# Side-chain changes in a nanobody designed against thioredoxin

The target was thioredoxin from Halobacteria: MTVRLLDFHADWCGPCKTQDPILEELQEELGDAFELQKIDVDEQQDVANQYQVRSLPTLIVESDDGVVDRFVGVTQKEDLEDAISQAAAAA

The starting nanobody, numbered sequentially along its chain, was: EVQLVESGGGLVQAGGSLRLFCAASGFDFQTYFVAWLRQAPGKRREWVALIDKDRLSKYADSVKDRFTISRDNAKNTVSLQMNSLKPEDTAIYFCARKRADLAILWGQGTQVTVSS

In silico complex, binder last:
């Protein structure tokens, strides 16, 4: 069972830089519970289009069964923890 | 429905001028910073110009003194006047909205092509 956190970002995205330390802290605390995948929307435009990303940062919690949660804007660690736990329990 | 719709792009010779427009709807336009980004073929998007809610503007060094951003809060529009255009200004130009800790959202873009 694999839970993934997709982090859509870009170099020109200031709020993404605010999100980065939150993701680092999340990984330190729950790193075994999910796989972090960082997706640069300018390098992986097909992936960004597949998930219909038009705002940054966008964070998607996903399991093998599909998208579990979607967050637009800087998202706090506690909300991401809840979504990852929910995705792991549903799996 | 939040929308940003860019227009005014086209083909122009080097040294020429072009004016881009961005029509905004579905949000409280006057409380947001509005920006222009551009993406040259095969490159990452980069900031071009930014205008805040008080009409203070900032520019990338590469366009400073050639481009002017302005906003009309009554019409919910932002424009980008581009003078002394160079082939390296060729890109898709995107209008984007920004507010501090909120997500950055962009439109579909308008193509600007500067021929030598």
């Amino acid at each position: 069972m694999t839970v993934r956190l997709l982090d859509f970002h870009a170099d020109w995205c200031g709020p993404c830089k605010t999100q980065d330390p939150i993701l680092e802290e999340l990984q330190e605390e729950l790193g075994d519970a999910f796989e972090l995948q960082k997706i640069d929307v300018d390098e992986q435009q097909d992936v960004a289009n597949q998930y219909q990303v038009r705002s940054l940062p966008t964070l998607i919690v996903e399991s093998d069964d599909g998208v579990v949660d979607r967050f637009v804007g800087v998202t706090q660690k506690e909300d991401l923890e809840d979504a990852i736990s929910q995705a792991a329990a549903a799996a | 429905e939040v929308q940003l719709v860019e227009s005014g792009g086209g083909l122009v010779q080097a040294g020429g001028s072009l004016r881009l427009f961005c029509a905004a709807s579905g949000f409280d336009f006057q409380t947001y910073f509005v920006a222009w980004l551009r993406q040259a073929p095969g490159k990452r998007r980069e900031w071009v110009a930014l205008i805040d809610k008080d009409r203070l503007s900032k520019y990338a060094d590469s366009v400073k003194d050639r481009f002017t951003i302005s906003r009309d809060n009554a019409k919910n529009t932002v424009s980008l006047q581009m003078n002394s255009l160079k082939p390296e200004d060729t890109a898709i130009y995107f209008c984007a909205r920004k507010r501090a800790d909120l997500a950055i959202l962009w439109g579909q873009g308008t193509q600007v092509t500067v021929s030598s």

Every structure and outcome here came from a computer prediction, and none was measured in the laboratory.

Variant 1. The nanobody mutations D101→H + I104→M, both in CDR3, made the modelled interaction much weaker than in the starting design, which remained the reference for comparison. I104 had packed against the target's W12, C13 and P15 and shared a backbone hydrogen bond with its L56, whereas D101 only grazed the target's V74. The variant had no reliable pose. Flexible methionine may have fitted this nonpolar patch less well than isoleucine, although histidine could also have contributed.

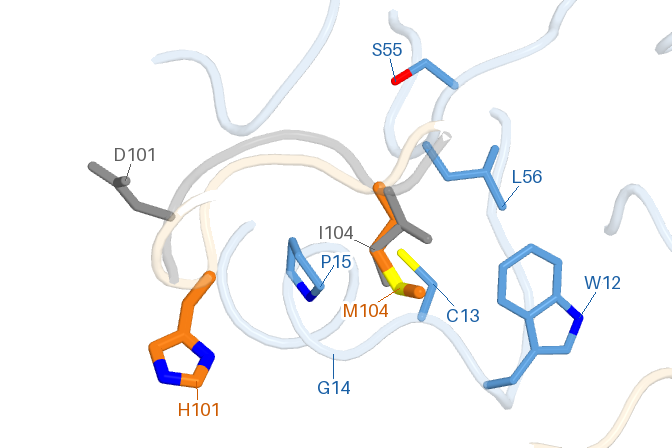
I104→M and D101→H near the target's W12, C13, P15 and L56, with old side chains in gray, new ones in orange and target residues in blue. Dashes in these pictures mark polar contacts in a single prediction; the text goes by what most predictions agree on, which may be fewer bonds.

Variant 2. A103→T + I104→F was predicted to be damaging and was not kept. A103 had rested against the target's V72, so both mutations enlarged CDR3 side chains already touching the target. Crowding was a plausible cause, but the model gave no dependable placement in which to check it.

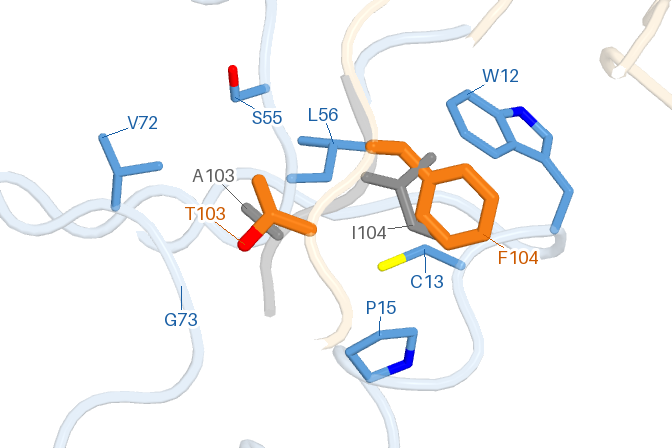
I104→F and A103→T with the target's W12, C13, P15 and V72.

Variant 3. With D101→E + I104→T, the modelled interaction weakened sharply, and the reference stood. Glutamate preserved the charge at 101. Threonine preserved isoleucine's branching close to the backbone but was smaller and polar, perhaps a poor match for the target's W12 and P15. The docking became uncertain despite these resemblances.

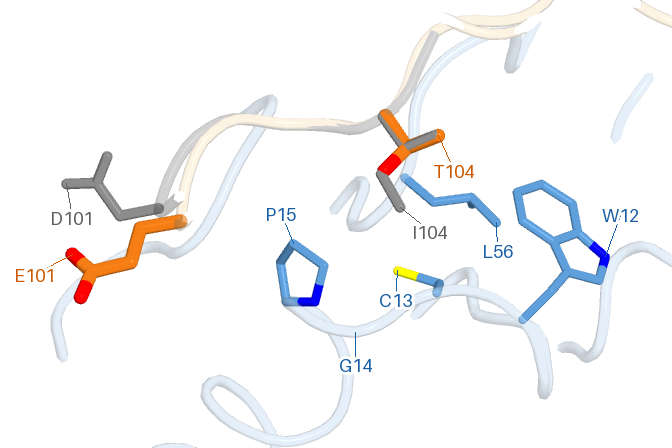
I104→T and D101→E beside the target's W12, C13, P15 and L56.

Variant 4. F29→V + D101→G was predicted to be tolerated, with no clear gain, and was not adopted. CDR1 position 29 made no lasting target contact with either side chain, and G101 merely brushed the target's P15 and V74. In the nanobody framework, R45 stopped packing against the target's D42, and W47 lost its packing and hydrogen bond with the target's W12. Neither those contacts nor the aspartate at 101 appeared indispensable here.

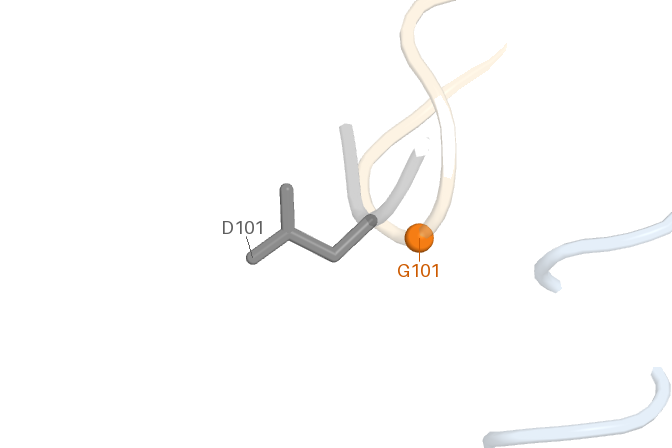
D101→G, with no target residue near enough to be drawn.

Variant 5. A100→S + I104→H was predicted to be severely damaging and was discarded. In CDR3, A100 had only skimmed the target's P15, while I104 was packed against it. No trustworthy complex emerged, and the likelier cause was the flat, polar histidine ring replacing a well-seated aliphatic group.

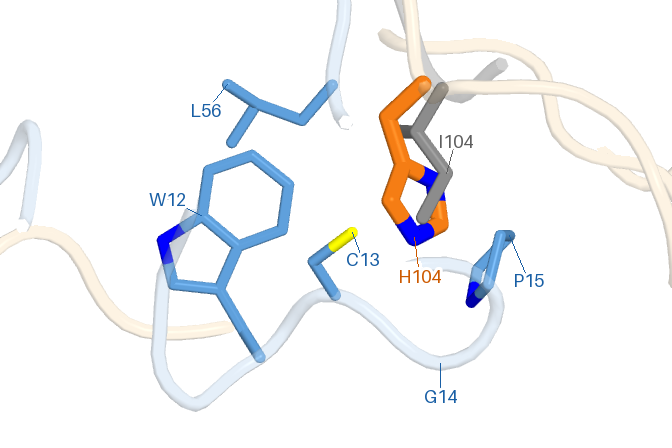
I104→H among the target's W12, C13, G14, P15 and L56.

Variant 6. The modelled interaction became weaker with I104→D + L105→N, leaving the reference unchanged. CDR3 residue L105 had lain in light contact with the target's R54 and S55. The pair replaced adjacent hydrophobic side chains with polar ones, and the nanobody could not be placed with certainty. Burying aspartate against the target's W12 and P15 would be expected to cost much of its hydration.

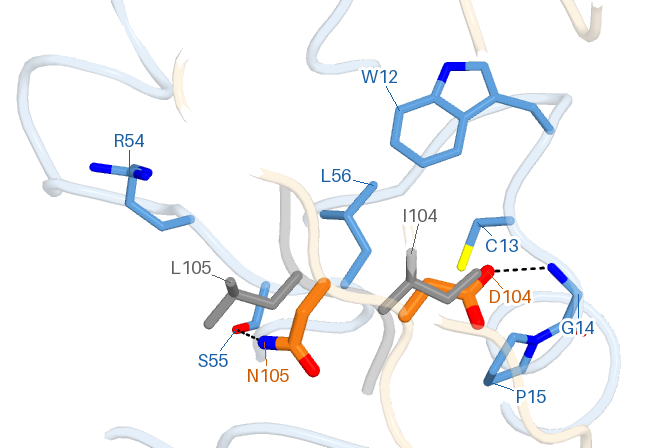
I104→D and L105→N with the target's W12, P15, R54 and S55.

Variant 7. V34→M + L102→R strengthened the modelled interaction and became the new reference. CDR1 position 34 had no persistent target contact before or after, and R102 in CDR3 touched the target's P15 as lightly as leucine had. A positive charge might have suited this acidic target, or methionine might have altered the nanobody's internal packing, but the contacts did not explain the gain.

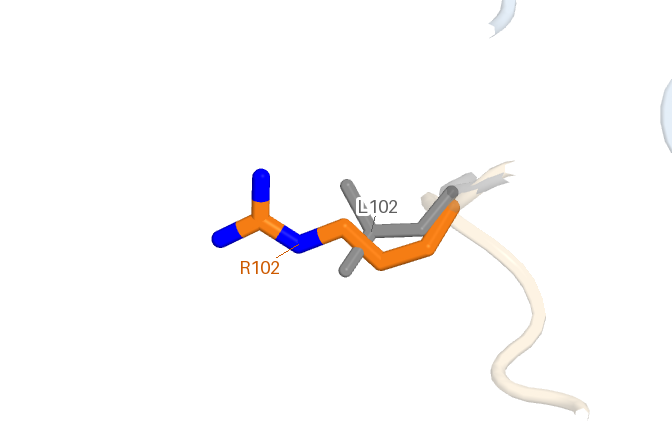
L102→R, with no target residue within drawing range.

Variant 8. A100→V + L105→Y left the modelled interaction essentially unchanged and was not retained. L105 packed against the target's S55 in the current reference, and the larger tyrosine kept that contact while also reaching the target's V72. V100 lost alanine's faint contact with the target's P15. An aromatic ring evidently had room at 105, though the pair brought no net benefit.

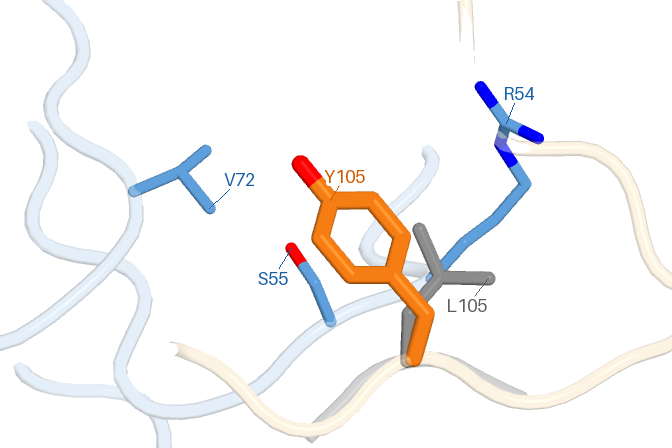
L105→Y beside the target's R54, S55 and V72.

Variant 9. A large loss in the modelled interaction followed A103→I + I104→W, so the reference was kept. A103 now lay loosely against the target's S55, L56, P57, V72 and G73, and I104 still packed on its W12, C13 and P15. With so much surface close by, the added bulk may have kept CDR3 from seating, consistent with the absence of a credible pose.

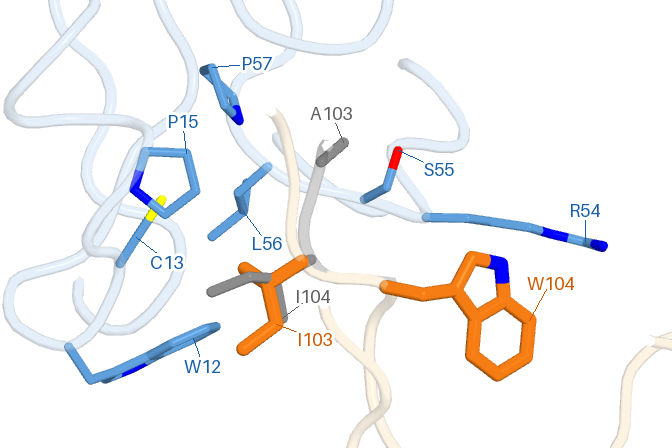
A103→I and I104→W with the target's W12, P15, S55, L56 and P57.

Variant 10. A100→L + L105→Y was predicted to be tolerated but about neutral, and it did not displace the reference. Y105 again spanned the target's S55 and V72, while L100 made no sustained target contact. As with valine, a larger hydrophobic group at 100 found nothing on the target to pack against.

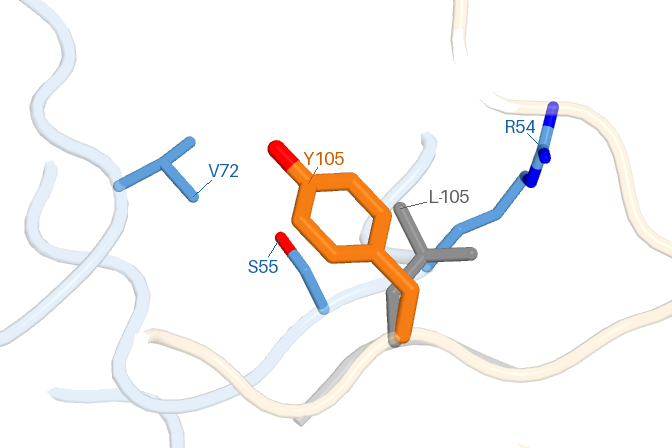
L105→Y with the target's R54, S55 and V72 alongside.

Variant 11. F29→V + R55→G was predicted to be advantageous, and both mutations entered the reference. Neither position, in the nanobody's CDR1 and CDR2 respectively, held a stable target contact before or after, so any effect was presumably indirect. F29→V had also appeared in the neutral variant 4, but a different partner and background prevented assigning the gain to R55→G.

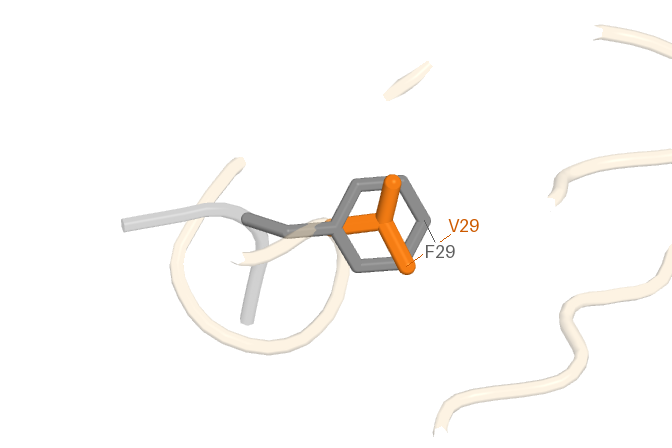
F29→V, with no target residue close enough to show.

Variant 12. D101→I + I104→L greatly weakened the modelled interaction and was dropped. In the updated reference, I104 had added a backbone hydrogen bond to the target's S55, and D101 grazed the target's P15, T18 and V74. The variant yielded no convincing pose. Since leucine matches isoleucine in size and hydrophobicity, exact shape may have mattered at 104, unless the hydrophobic replacement at 101 was responsible.

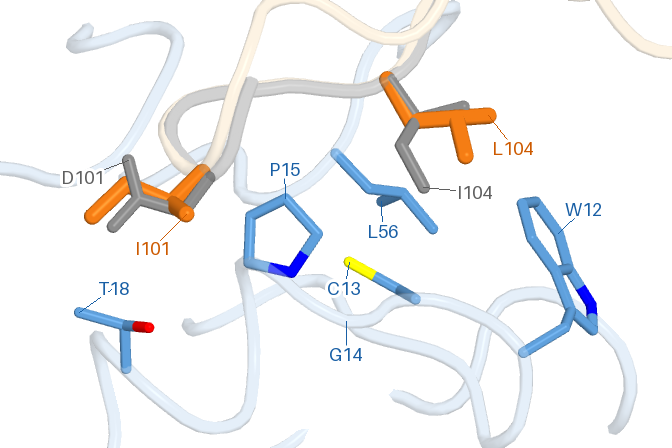
I104→L and D101→I near the target's W12, C13, P15 and T18.

Variant 13. R102→N + I104→R was predicted to be highly damaging, and the reference stayed. By now R102 shared a backbone hydrogen bond with the target's V74. Asparagine could in principle have made the same bond, whereas arginine at 104 brought a long, charged group to a nonpolar site. That mismatch seemed the likelier reason why the binding mode became uncertain.

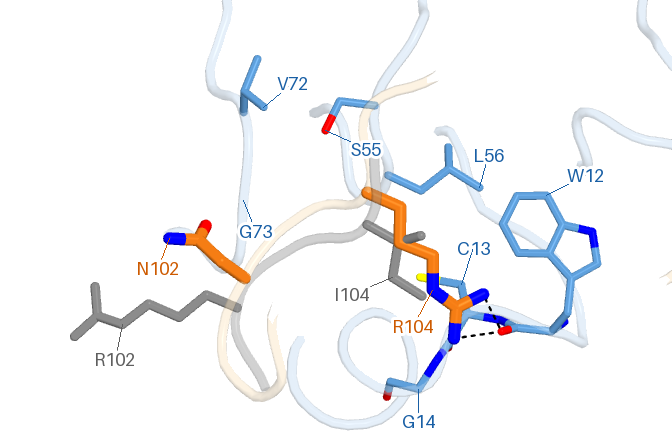
I104→R and R102→N with the target's W12, C13, L56, V72 and G73.

Variant 14. The modelled interaction was far weaker for D101→F + I104→S, which was not carried forward. Serine was probably too small and polar to replace isoleucine's packing on the target's W12, C13 and P15, and phenylalanine added bulk at the interface edge. With no secure pose, their effects could not be separated.

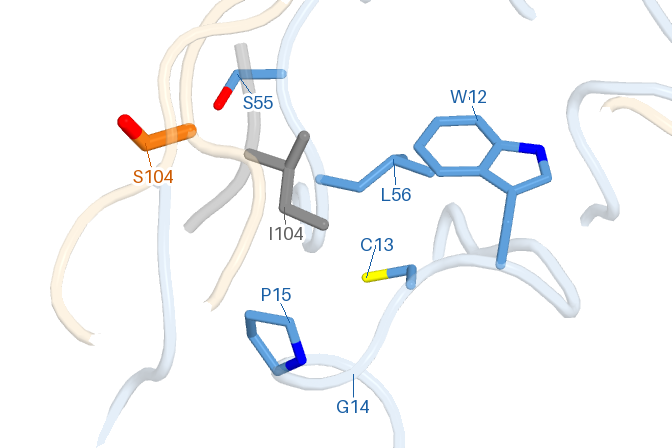
I104→S, laid onto the earlier design's pose, with the target's W12, C13, P15 and L56.

Variant 15. F33→T + K98→L gave a stronger modelled interaction and became the reference. The pair removed an aromatic ring from CDR1 and a positive charge from the base of CDR3, yet neither position engaged the target consistently in either design. Better support for the binding loop was conceivable, but the contacts offered no explanation.

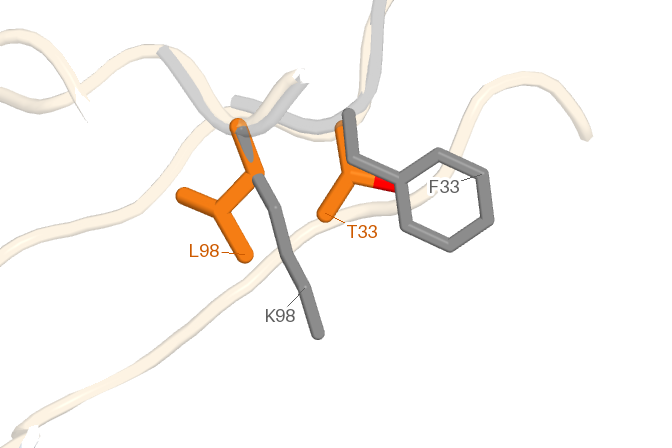
F33→T and K98→L, with no target residue near enough to appear.

Variant 16. For D101→F + I104→P, the prediction was severe damage, and the reference was retained. Proline lacks the amide hydrogen that a backbone donates in hydrogen bonding, and it restricts the chain's shape. Either property could have disturbed the pairing of position 104 with the target's L56. No reliable complex was obtained, and F101 remained a possible contributor.

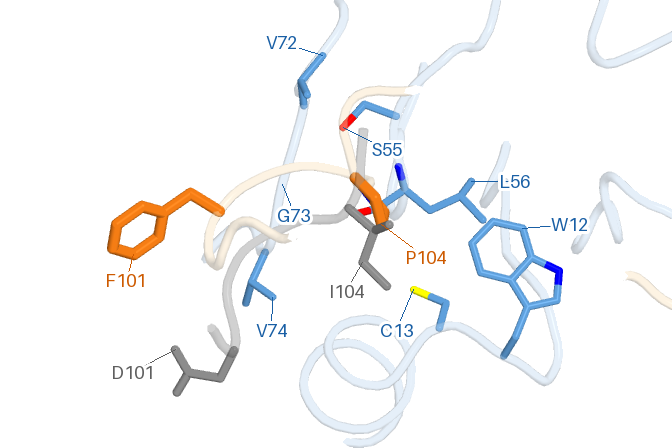
I104→P and D101→F, laid onto the earlier design's pose, with the target's W12, S55, L56 and V74.

Variant 17. R99→D + A100→Q, both in CDR3, was predicted to be advantageous and was taken into the reference. Position 99 reversed its charge without gaining a lasting target contact, and Q100 brushed the target's P15 just as alanine had. Polar side chains may have suited this part of the loop, but no new contact at either position accounted for the result.

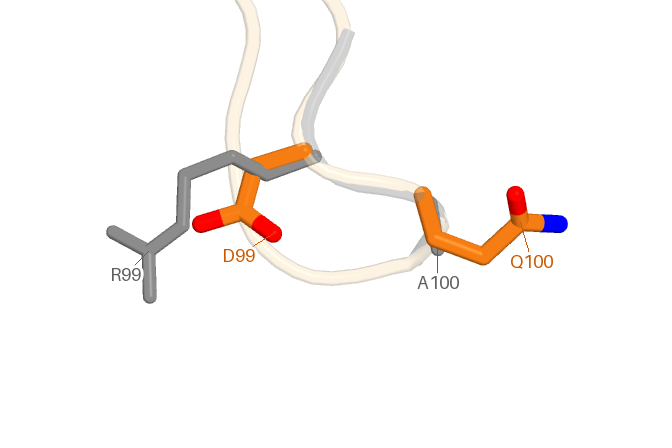
A100→Q and R99→D, with no target residue in drawing range.

Variant 18. With D101→G + L105→Y, the modelled interaction grew stronger, and the variant became the reference. Y105 packed on the target's S55 and V72, where leucine had packed on its R54 and S55. G101 still grazed the target's P15 and V74 but no longer its T18, and I104 lost its backbone hydrogen bond to the target's S55. Each mutation had appeared earlier in neutral pairs, so the gain may have depended on combining a flexible glycine with the ring's reach, or on the intervening mutations.

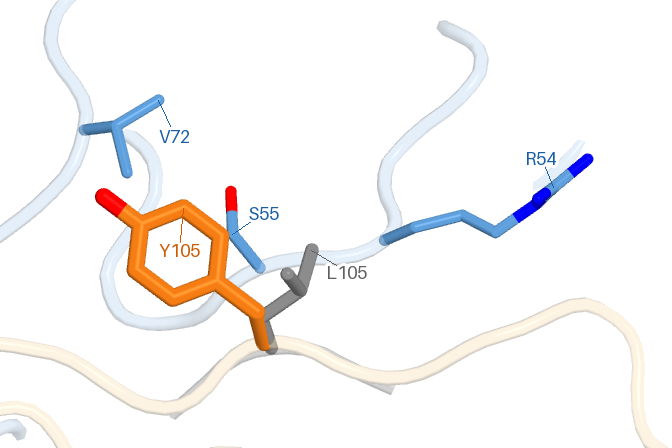
L105→Y shown with the target's R54, S55 and V72.

Variant 19. A103→D + I104→N made the modelled interaction much weaker and was not kept. D103 formed a hydrogen bond with the target's S55, while N104 kept the backbone pairing with the target's L56, added a backbone hydrogen bond to its S55 and still packed on its P15. However, position 104 no longer packed on the target's W12 and C13, and Y105 lost contact with the target's V72. The added hydrogen bonds apparently could not compensate for the lost nonpolar packing.

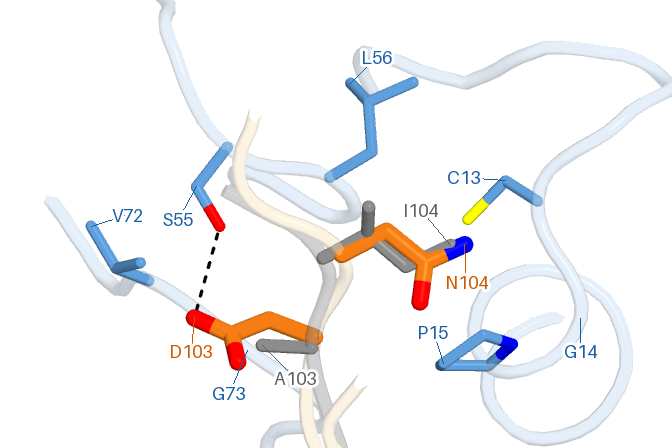
I104→N and A103→D with the target's C13, P15, S55, L56 and V72.

The best design overall was variant 18, with a confidently predicted interface and a modelled interaction far stronger than the starting design's. It combined the mutations of variants 7, 11, 15, 17 and 18: EVQLVESGGGLVQAGGSLRLFCAASGFDVQTYTMAWLRQAPGKRREWVALIDKDGLSKYADSVKDRFTISRDNAKNTVSLQMNSLKPEDTAIYFCARLDQGRAIYWGQGTQVTVSS

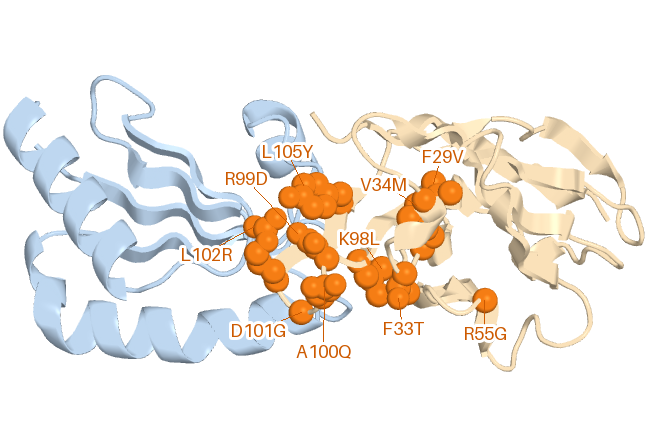
The whole final complex, with the target in pale blue, the nanobody in pale orange and side chains that differ from the start as orange spheres.

Against this target, the predictions favor hydrophobic packing around W12, together with backbone pairing to CDR3 and the residue following it. The nanobody's I104 was central, covering the target's W12, C13 and P15 and pairing with its L56. Framework residues L37, W47 and W106 also packed on the target's W12, and W106 extended along its V53 to L56 and paired with the backbone of its R54. Framework R44 formed salt bridges with the target's D11, D40 and E43, and R45 with its D42. This suggests keeping hydrophobic side chains in the first group and positive charges in the second, although these framework positions were never varied.

Nearby, the predictions favor small alanine at 103, tyrosine at 105 against the target's S55 and V72, and arginine at 102, which hydrogen-bonded to the backbone of the target's V72 and V74 and packed on its G73. Position 100 accepted several side chains and 101 accepted glycine. Several gains came from positions with little or no target contact, always in pairs whose members could not be credited separately.

The predictions chiefly argue against replacing I104, or adding bulk or charge at 103 along with it. Every variant that changed I104 was predicted to bind more weakly, whether the substitute was larger, smaller, polar, charged or as similar as leucine. Each carried a second mutation, so the case for isoleucine rests on the consistency of that pattern.